The target was peptide deformylase from a Hydrogenedentes bacterium.

Target sequence: MSLLKVIYFPDDPLTQKAAPVETFDQTLHELAQDMLETMHEYKGVGLAAPQIGHGIRLFVFQEPEGPEICVVNPKIVTQEGRQNGEEGCLSMPEIYAQVPRATFITVEAQDIDGEKIELEAGDFLARIIQHECDHLDGILFPERLDIFTRQEKLEEWNTVRERMLVEQMES

Starting minibinder sequence: MEEEEIYQSPRGFIRLRRPPGSSPYTEEDEEEERRYREELEELRREHRELRRRSRRPRRRFRF

Structure prediction before any mutation:
């Protein structure tokens, strides 16, 4: 197991639609395990494959003290209700916003072995899953905000990126 | 019968099941799906109560 490099917006493949997983083999299992380790190291609650440079429809998540779950080829088939809540993203460090999401969702997907699963999630867990599913479609959370807040958050992100680049050069 | 797992916290819930493959739909399947829906509505109600009693978390989360 090894730590993977997290890709920052707007670098590819973050802004691209990810491809379905067709082969459920040992390489896929090892990638999912590496993603879980990377998610934990960065103290995230979710991580999608595009965030570590792989353009495939795979994500992992774990709420603190909850189960580790791997989700392959997800499709949200129902959405109910509306909630607002704070989100950040490992691919846009230091950027946070209140993001509208559905309150309850049903997801059809596959597990890491390719077997069909169905997830029904509410509130925060529904938020995590919707956030990660967006990554598989090349969507980051500022796109879910009104136009003015989105612009503000992207400007904040540009400032953070510039600072991170300067810090890297000074090390 | 499909395997089912439920996890709940003050912040949210998730229910995972492994639905049967494409098999003939029977009256027994209808009753099972009805029971599944009823259990889901109960889970939603229980969770709403749990959240109402809980303090908002201070921790910010990165997704």
């Amino acid at each position: 197991m090894s730590l993977l490099k997290v890709i920052y917006f707007p670098d590819d493949p973050l802004t691209q639609k990810a491809a379905p997983v067709e082969t459920f083999d040992q390489t896929l299992h090892e990638l999912a395990q590496d993603m879980l380790e990377t998610m934990h190291e960065y103290k995230g609650v979710g991580l999608a494959a595009p965030q570590i440079g792989h353009g495939i429809r795979l994500f992992v998540f774990q709420e603190p003290e909850g189960p580790e779950i791997c989700v392959v080829n997800p499709k949200i088939v129902t959405q109910e209700g509306r909630q607002n809540g704070e989100e950040g993203c490992l691919s846009m460090p230091e950027i946070y916003a209140q993001v509208p999401r559905a309150t309850f969702i049903t997801v059809e997907a596959q597990d890491i072995d390719g077997e069909k699963i169905e997830l029904e999630a509410g509130d925060f867990l529904a938020r995590i899953i919707q956030h990660e599913c967006d990554h598989l479609d090349g969507i980051l959370f500022p796109e879910r905000l009104d136009i003015f807040t989105r612009q503000e958050k992207l400007e904040e992100w540009n400032t953070v990126r510039e600072r991170m680049l300067v810090e890297q050069m000074e090390s | 019968m499909e395997e089912e797992e439920i996890y709940q916290s003050p912040r949210g819930f998730i229910r995972l099941r492994r639905p049967p493959g494409s098999s003939p739909y029977t009256e027994e399947d209808e009753e099972e799906e009805r029971r599944y829906r009823e259990e889901l509505e109960e889970l939603r109600r229980e969770h709403r109560e749990l959240r109402r009693r809980s303090r908002r978390p201070r921790r910010r989360f990165r997704f």

All structures and effects on binding were computational predictions, and none was measured.

## Mutant 1

With R15A+H47Q in place, the binder was predicted to outperform the starting sequence. Position 15, in its second strand, kept a backbone hydrogen bond to target Glu120, which required no long side chain. In the binder's helix, Gln47 only grazed target Asp123, to which histidine had hydrogen-bonded, and Tyr36 lost its hydrogen bond and packing with target Glu120. These losses did not explain the gain. The mutant became the parent sequence.

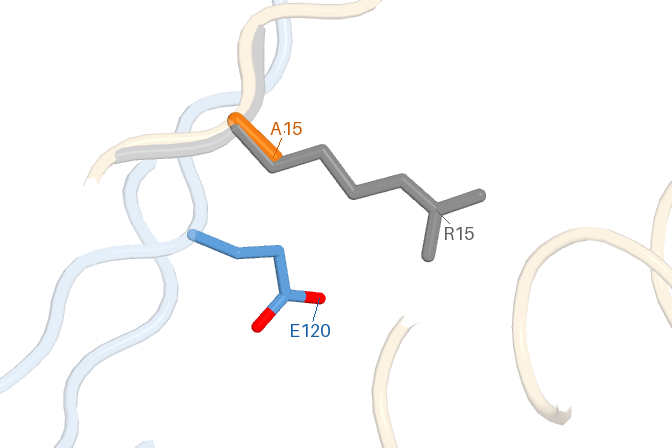
R15A beside target Glu120, with the old side chain in gray, the new one in orange and the target in blue. Here and below, any dashes link polar atoms that lie close in one sampled model; the description keeps to bonds found in a majority of the models.

## Mutant 2

R62N+F63Y seemed inconsequential for predicted binding and was not retained. In the binder's C-terminal tail, Asn62 preserved the backbone bond to target Val45 and added a hydrogen bond to target Tyr96. Tyr63 reproduced the phenylalanine's contacts, including target Phe124, Ile128 and His131, suggesting room for an extra hydroxyl.

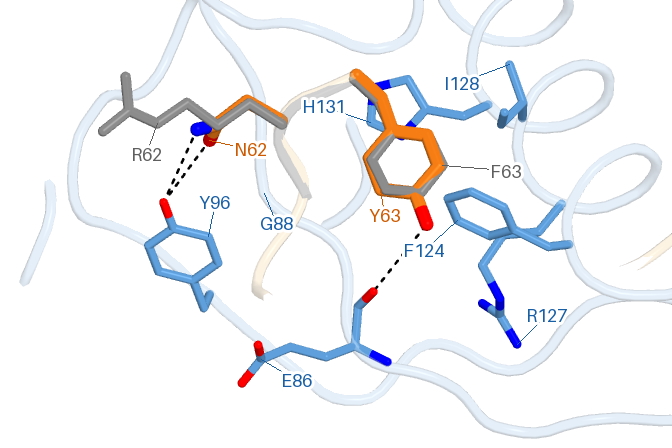
R62N+F63Y among target Tyr96, Phe124, Ile128 and His131.

## Mutant 3

Modelling indicated that I14V+A15L+R17Y hurt binding severely. In the parent sequence, these second-strand positions supplied hydrophobic packing against target Phe61, Ile69, Leu119 and Leu125, backbone pairing, and a salt bridge to target Glu118. The mutant could not be placed reliably, so no particular contact could be blamed.

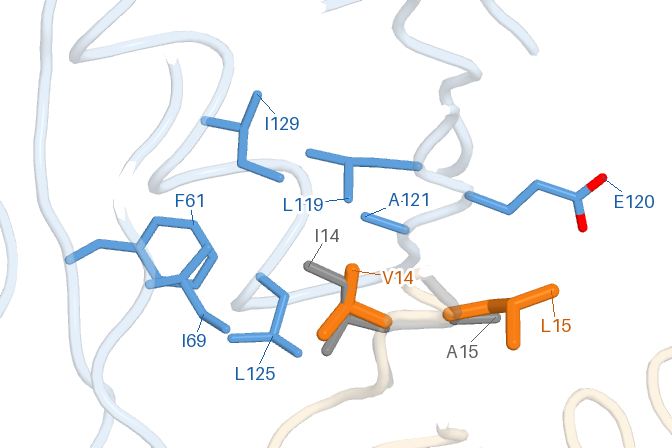
I14V+A15L near target Phe61, Ile69, Glu120 and Leu125.

## Mutant 4

R37N+L40Q+R62K weakened predicted affinity for the target. Helix residue Arg37 had formed salt bridges with target Glu118 and Glu120, whereas the shorter, neutral asparagine made no lasting contact. Binder Gln40 still lay against target Glu120, and Lys62 kept the tail's backbone bond to target Val45. The lost charge pairing was the likeliest cause, although it was not tested alone.

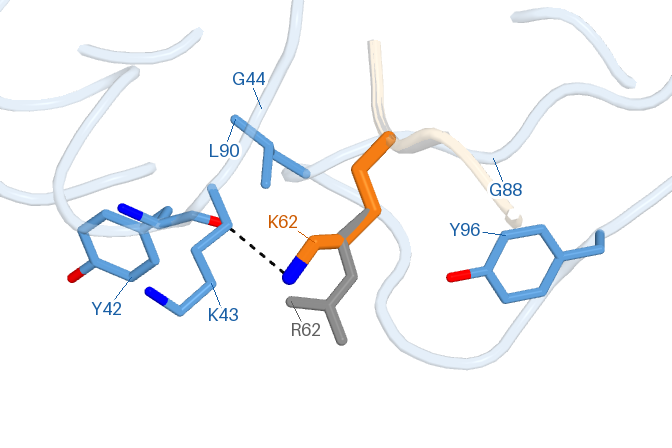
R62K beside target Tyr42, Lys43 and Leu90.

## Mutant 5

Carrying Y7V+R11K+R59F, the binder was predicted to fall far short of the parent sequence. In its first strand, Val7 touched only target Pro67 and lacked the hydroxyl for a hydrogen bond to target Glu63. Loop residue Lys11 stayed against target Phe124 but lost arginine's bonds to target Glu63 and Pro64. Binder position 59 had little contact to lose, so the damage probably centred on the polar network around Glu63.

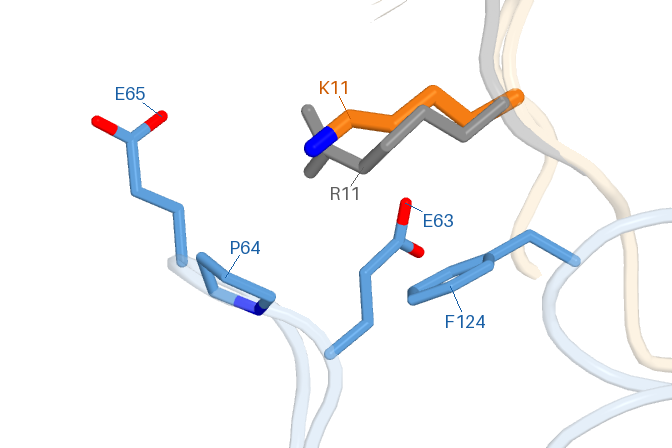
R11K near target Glu63, Pro64 and Phe124.

## Mutant 6

Placed in the parent sequence, I14V+A15N+R17Y appeared unfavorable to modelled binding. The smaller binder Val14 reached target Ala121 and Leu125 but no longer Phe61, Ile69 or Leu119. Backbone pairing survived, while binder Tyr17 replaced the salt bridge to target Glu118 with packing. Only position 15 differed from mutant 3, so asparagine was evidently less damaging than leucine in this background.

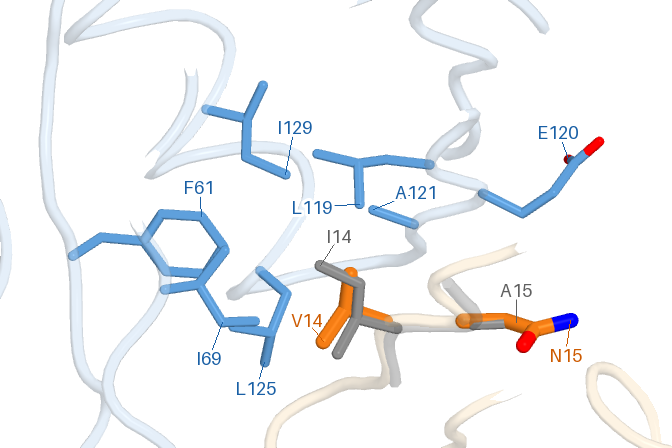
I14V+A15N near target Glu120, Ala121 and Leu125.

## Mutant 7

R11E+F13G+A15L was computed to impair binding greatly and yielded no dependable complex. Binder Glu11 put a negative charge where arginine had paired with target Glu63, and Gly13 removed a second-strand ring that had rested on target Phe104, Ala121 and Gly122. Charge repulsion, lost packing and the leucine shared with mutant 3 could each have contributed.

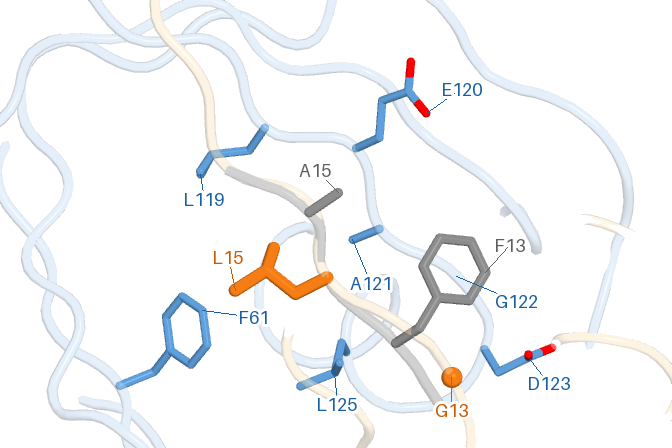
F13G+A15L beside target Glu120, Ala121 and Gly122.

## Mutant 8

For F13H+P19A, expected affinity fell sharply, and the binder's placement became uncertain. Histidine offered a smaller, more polar ring at the position that had faced target Phe104, while alanine replaced a loop proline that had touched target Ile117. Either change might have eroded nonpolar packing.

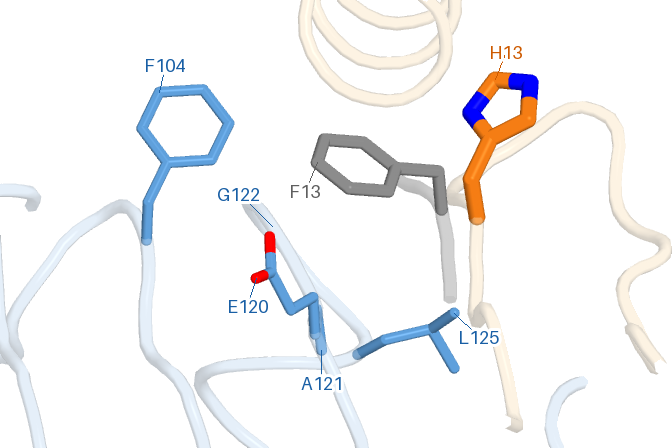
F13H near target Phe104, Ala121 and Gly122.

## Mutant 9

With F13V+Q47R, the binder greatly underperformed the parent sequence in the prediction, and no trustworthy binding mode emerged. Binder Gln47 had scarcely reached target Asp123, whereas Phe13 had been well packed. Valine may have been too short to replace that ring, although harm from the new helix arginine was not excluded.

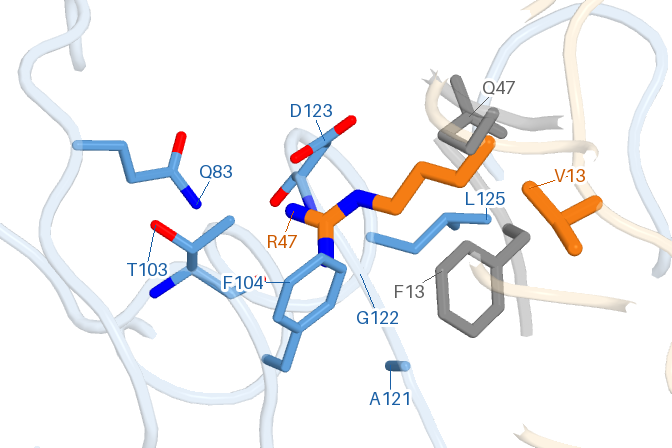
F13V+Q47R overlaid on the parent's pose, near target Phe104, Gly122 and Asp123.

## Mutant 10

A15Y+L16P+P19R appeared highly unfavorable to predicted binding, leaving the complex unresolved. Binder Leu16 had packed against target Ile117 and Leu119, between two residues that paired with the target's backbone. Proline lacks an amide hydrogen and fits strands poorly, so it plausibly distorted this segment, but the larger residues at binder positions 15 and 19 may also have mattered.

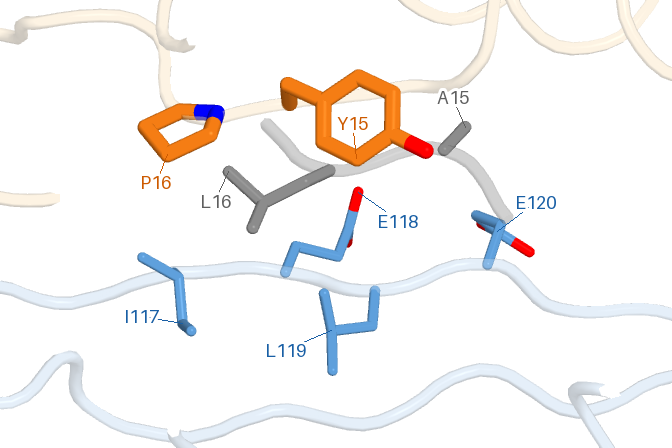
A15Y+L16P overlaid on the parent's pose, along target Ile117 to Glu120.

## Mutant 11

In the model, I14V+A15N+R17Y+Y36F seemed to hurt binding. As in mutant 6, the binder's second strand lost its salt bridge to target Glu118 and part of its hydrophobic packing. The additional helix mutation brought Phe36 against target Glu120, which tyrosine had only brushed, but did not rescue the other three.

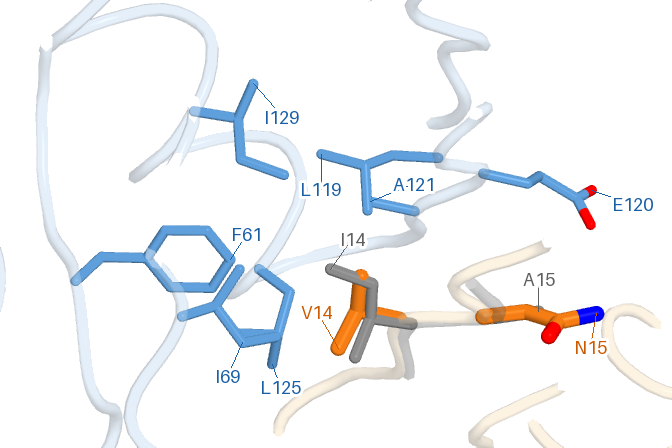
I14V+A15N among target Leu119, Glu120, Ala121 and Leu125.

## Mutant 12

Y7F+F13M greatly reduced computed affinity, and the binder had no reliable position on the target. Its Phe7 lacked the hydroxyl for bonding to target Glu63, and its Met13 substituted a flexible chain for the flat ring beside target Phe104. Conserving hydrophobic character was apparently insufficient at one or both sites.

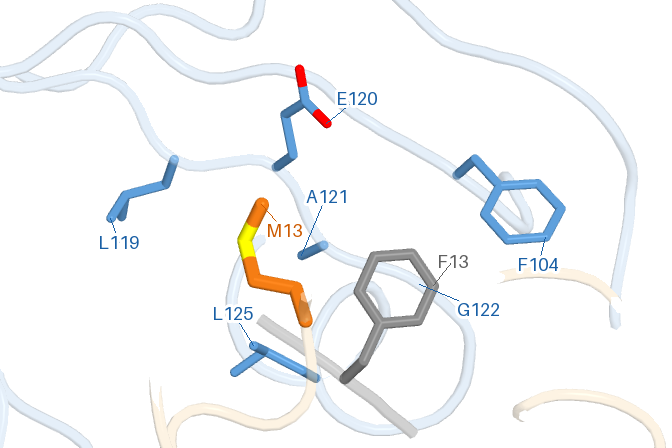
F13M beside target Phe104, Ala121 and Gly122.

## Mutant 13

With I14V+P19L+E39I in place, the binder was predicted to surpass the parent sequence. Loop residue Leu19 gained a backbone hydrogen bond to target Lys116 and packed along target Lys116 to Glu118. Replacing proline freed an amide hydrogen, which probably extended the strand pairing. Binder Val14 made the same reduced contacts as before, and helix residue 39 remained off the interface. No mutation was isolated, and all three were carried forward.

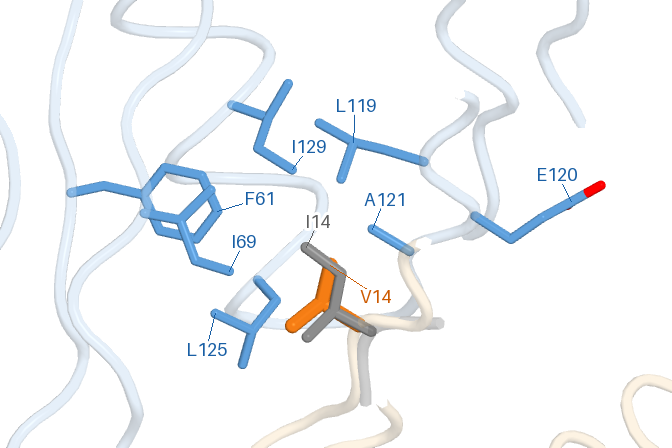
I14V among target Phe61, Ile69, Ala121 and Leu125.

## Mutant 14

In the new parent sequence, A15N+R62P seemed strongly detrimental to modelled binding. Both positions kept their backbone bonds, but the binder lost the hydrogen bond from Arg62 to target Tyr42, the backbone bond from Phe61 to target Gly88, and the packing of Arg17 against target Glu118. Proline may have strained the tail, although Asn15 had also appeared only in poorer mutants.

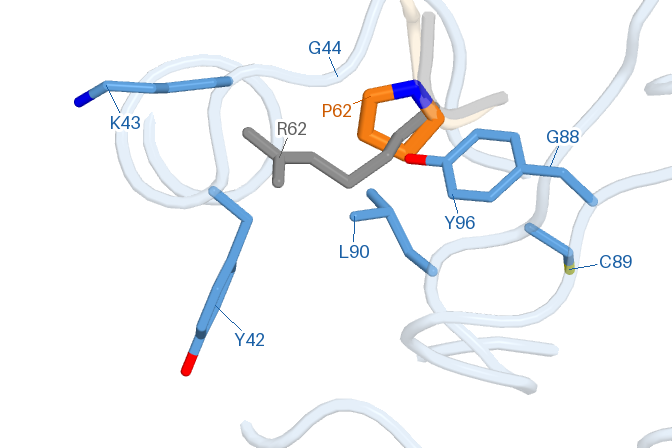
R62P near target Tyr42, Lys43, Gly44 and Gly88.

## Mutant 15

Calculations suggested that R37Y+R60F harmed binding substantially. Binder Tyr37 offered a hydrogen bond to target Glu118 in place of salt bridges to Glu118 and Glu120. In the tail, Phe60 merely skimmed target Glu86 and Tyr96, where arginine had made a salt bridge and packed, respectively. Neutral rings apparently could not replace positive charge at one or both acidic patches.

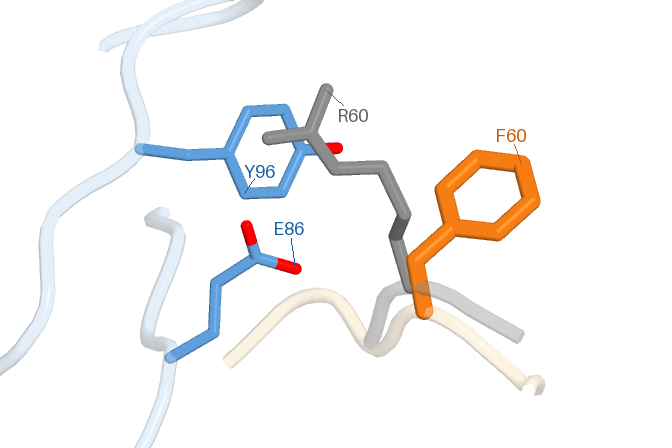
R60F beside target Glu86 and Tyr96.

## Mutant 16

P24V+Y25P+Y36F+L40V improved predicted affinity, and all four mutations entered the parent sequence. In the binder's helix, Phe36 settled against target Glu120, and Val40 preserved leucine's contact with that residue. Loop positions 24 and 25 made no stable target contact before or after, while binder Glu5 newly touched target Pro67. A better-seated helix or altered loop shape was possible, but the contacts did not settle the cause.

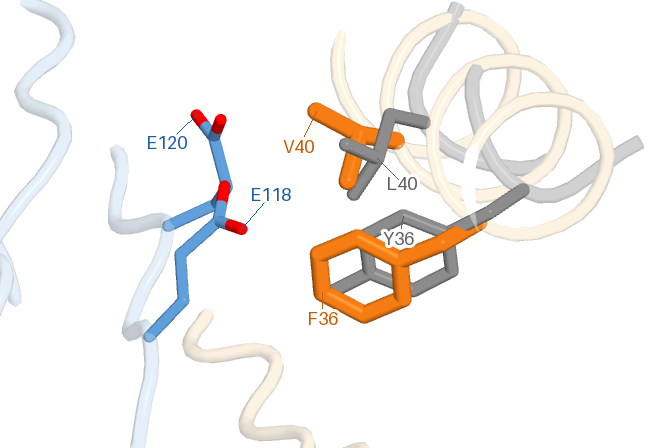
Y36F+L40V near target Glu118 and Glu120.

## Mutant 17

Bearing R17F+L19I+R62Y+F63W, the binder was expected to underperform the parent sequence. Its Ile19 matched leucine's contacts, but Phe17 forfeited the salt bridge to target Glu118. In the tail, Tyr62 packed more widely, Trp63 gained a backbone bond to target Gln51 but lost target Ile128, and Phe61 lost its bond to target Gly88. The added aromatic surface apparently did not offset these losses.

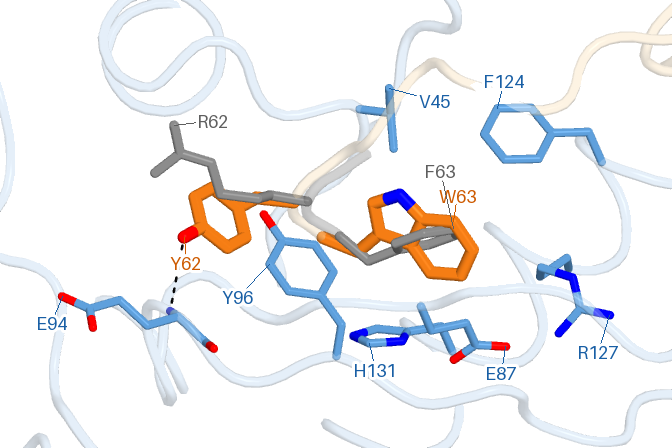
R62Y+F63W among target Val45, Glu94, Tyr96 and His131.

## Mutant 18

E2G+G21S appeared to leave predicted binding essentially unchanged and was not adopted. Neither binder loop position engaged the target steadily, before or after mutation. New packing elsewhere, of binder Val14 on target Leu119 and binder Phe36 on target Glu118, brought no evident benefit.

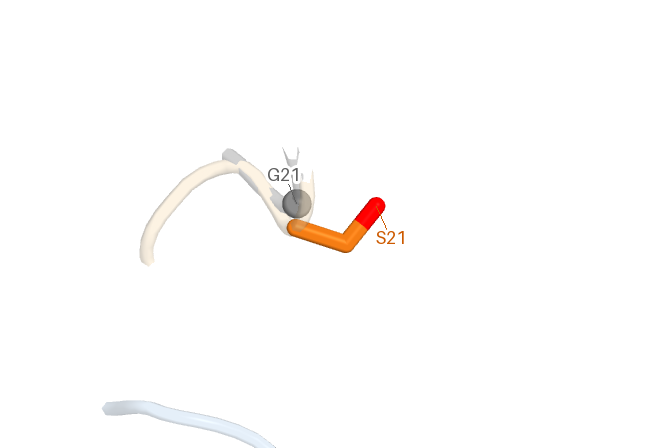
G21S, with no target residue close enough to be drawn.

## Final design and target preferences

Mutant 16 was the best design overall, combining R15A+H47Q, I14V+P19L+E39I and P24V+Y25P+Y36F+L40V. It was predicted to bind far better than the starting sequence, with a confidently modelled interface.

Final sequence: MEEEEIYQSPRGFVALRRLPGSSVPTEEDEEEERRFREIVEELRREQRELRRRSRRPRRRFRF

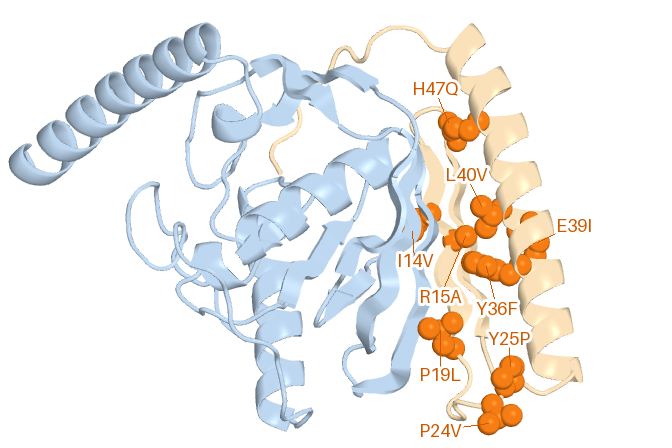
The final complex, with the target in pale blue, the binder in pale orange and side chains differing from the start as orange spheres.

The predictions favored a binder strand paired with target Lys116 to Gly122, carrying phenylalanine at 13, aliphatic residues at 14 and 16, a small alanine at 15, and leucine at 19 with its free backbone amide. They also favored polar partners for the target's acids: binder Tyr7, Ser9 and Arg11 for Glu63, binder Arg17 and Arg37 for the Glu118 and Glu120 patch, and binder Arg60 for Glu86. Helix residues Phe36 and Val40 added packing. The tail relied on backbone bonds and rings at 61 and 63, and tolerated Asn62 together with Tyr63.

The predictions disfavored mutants that replaced binder Phe13, removed those polar partners, enlarged Ala15, or put proline at 16 or 62. Because mutations were tested in groups, these preferences at individual positions remained inferences.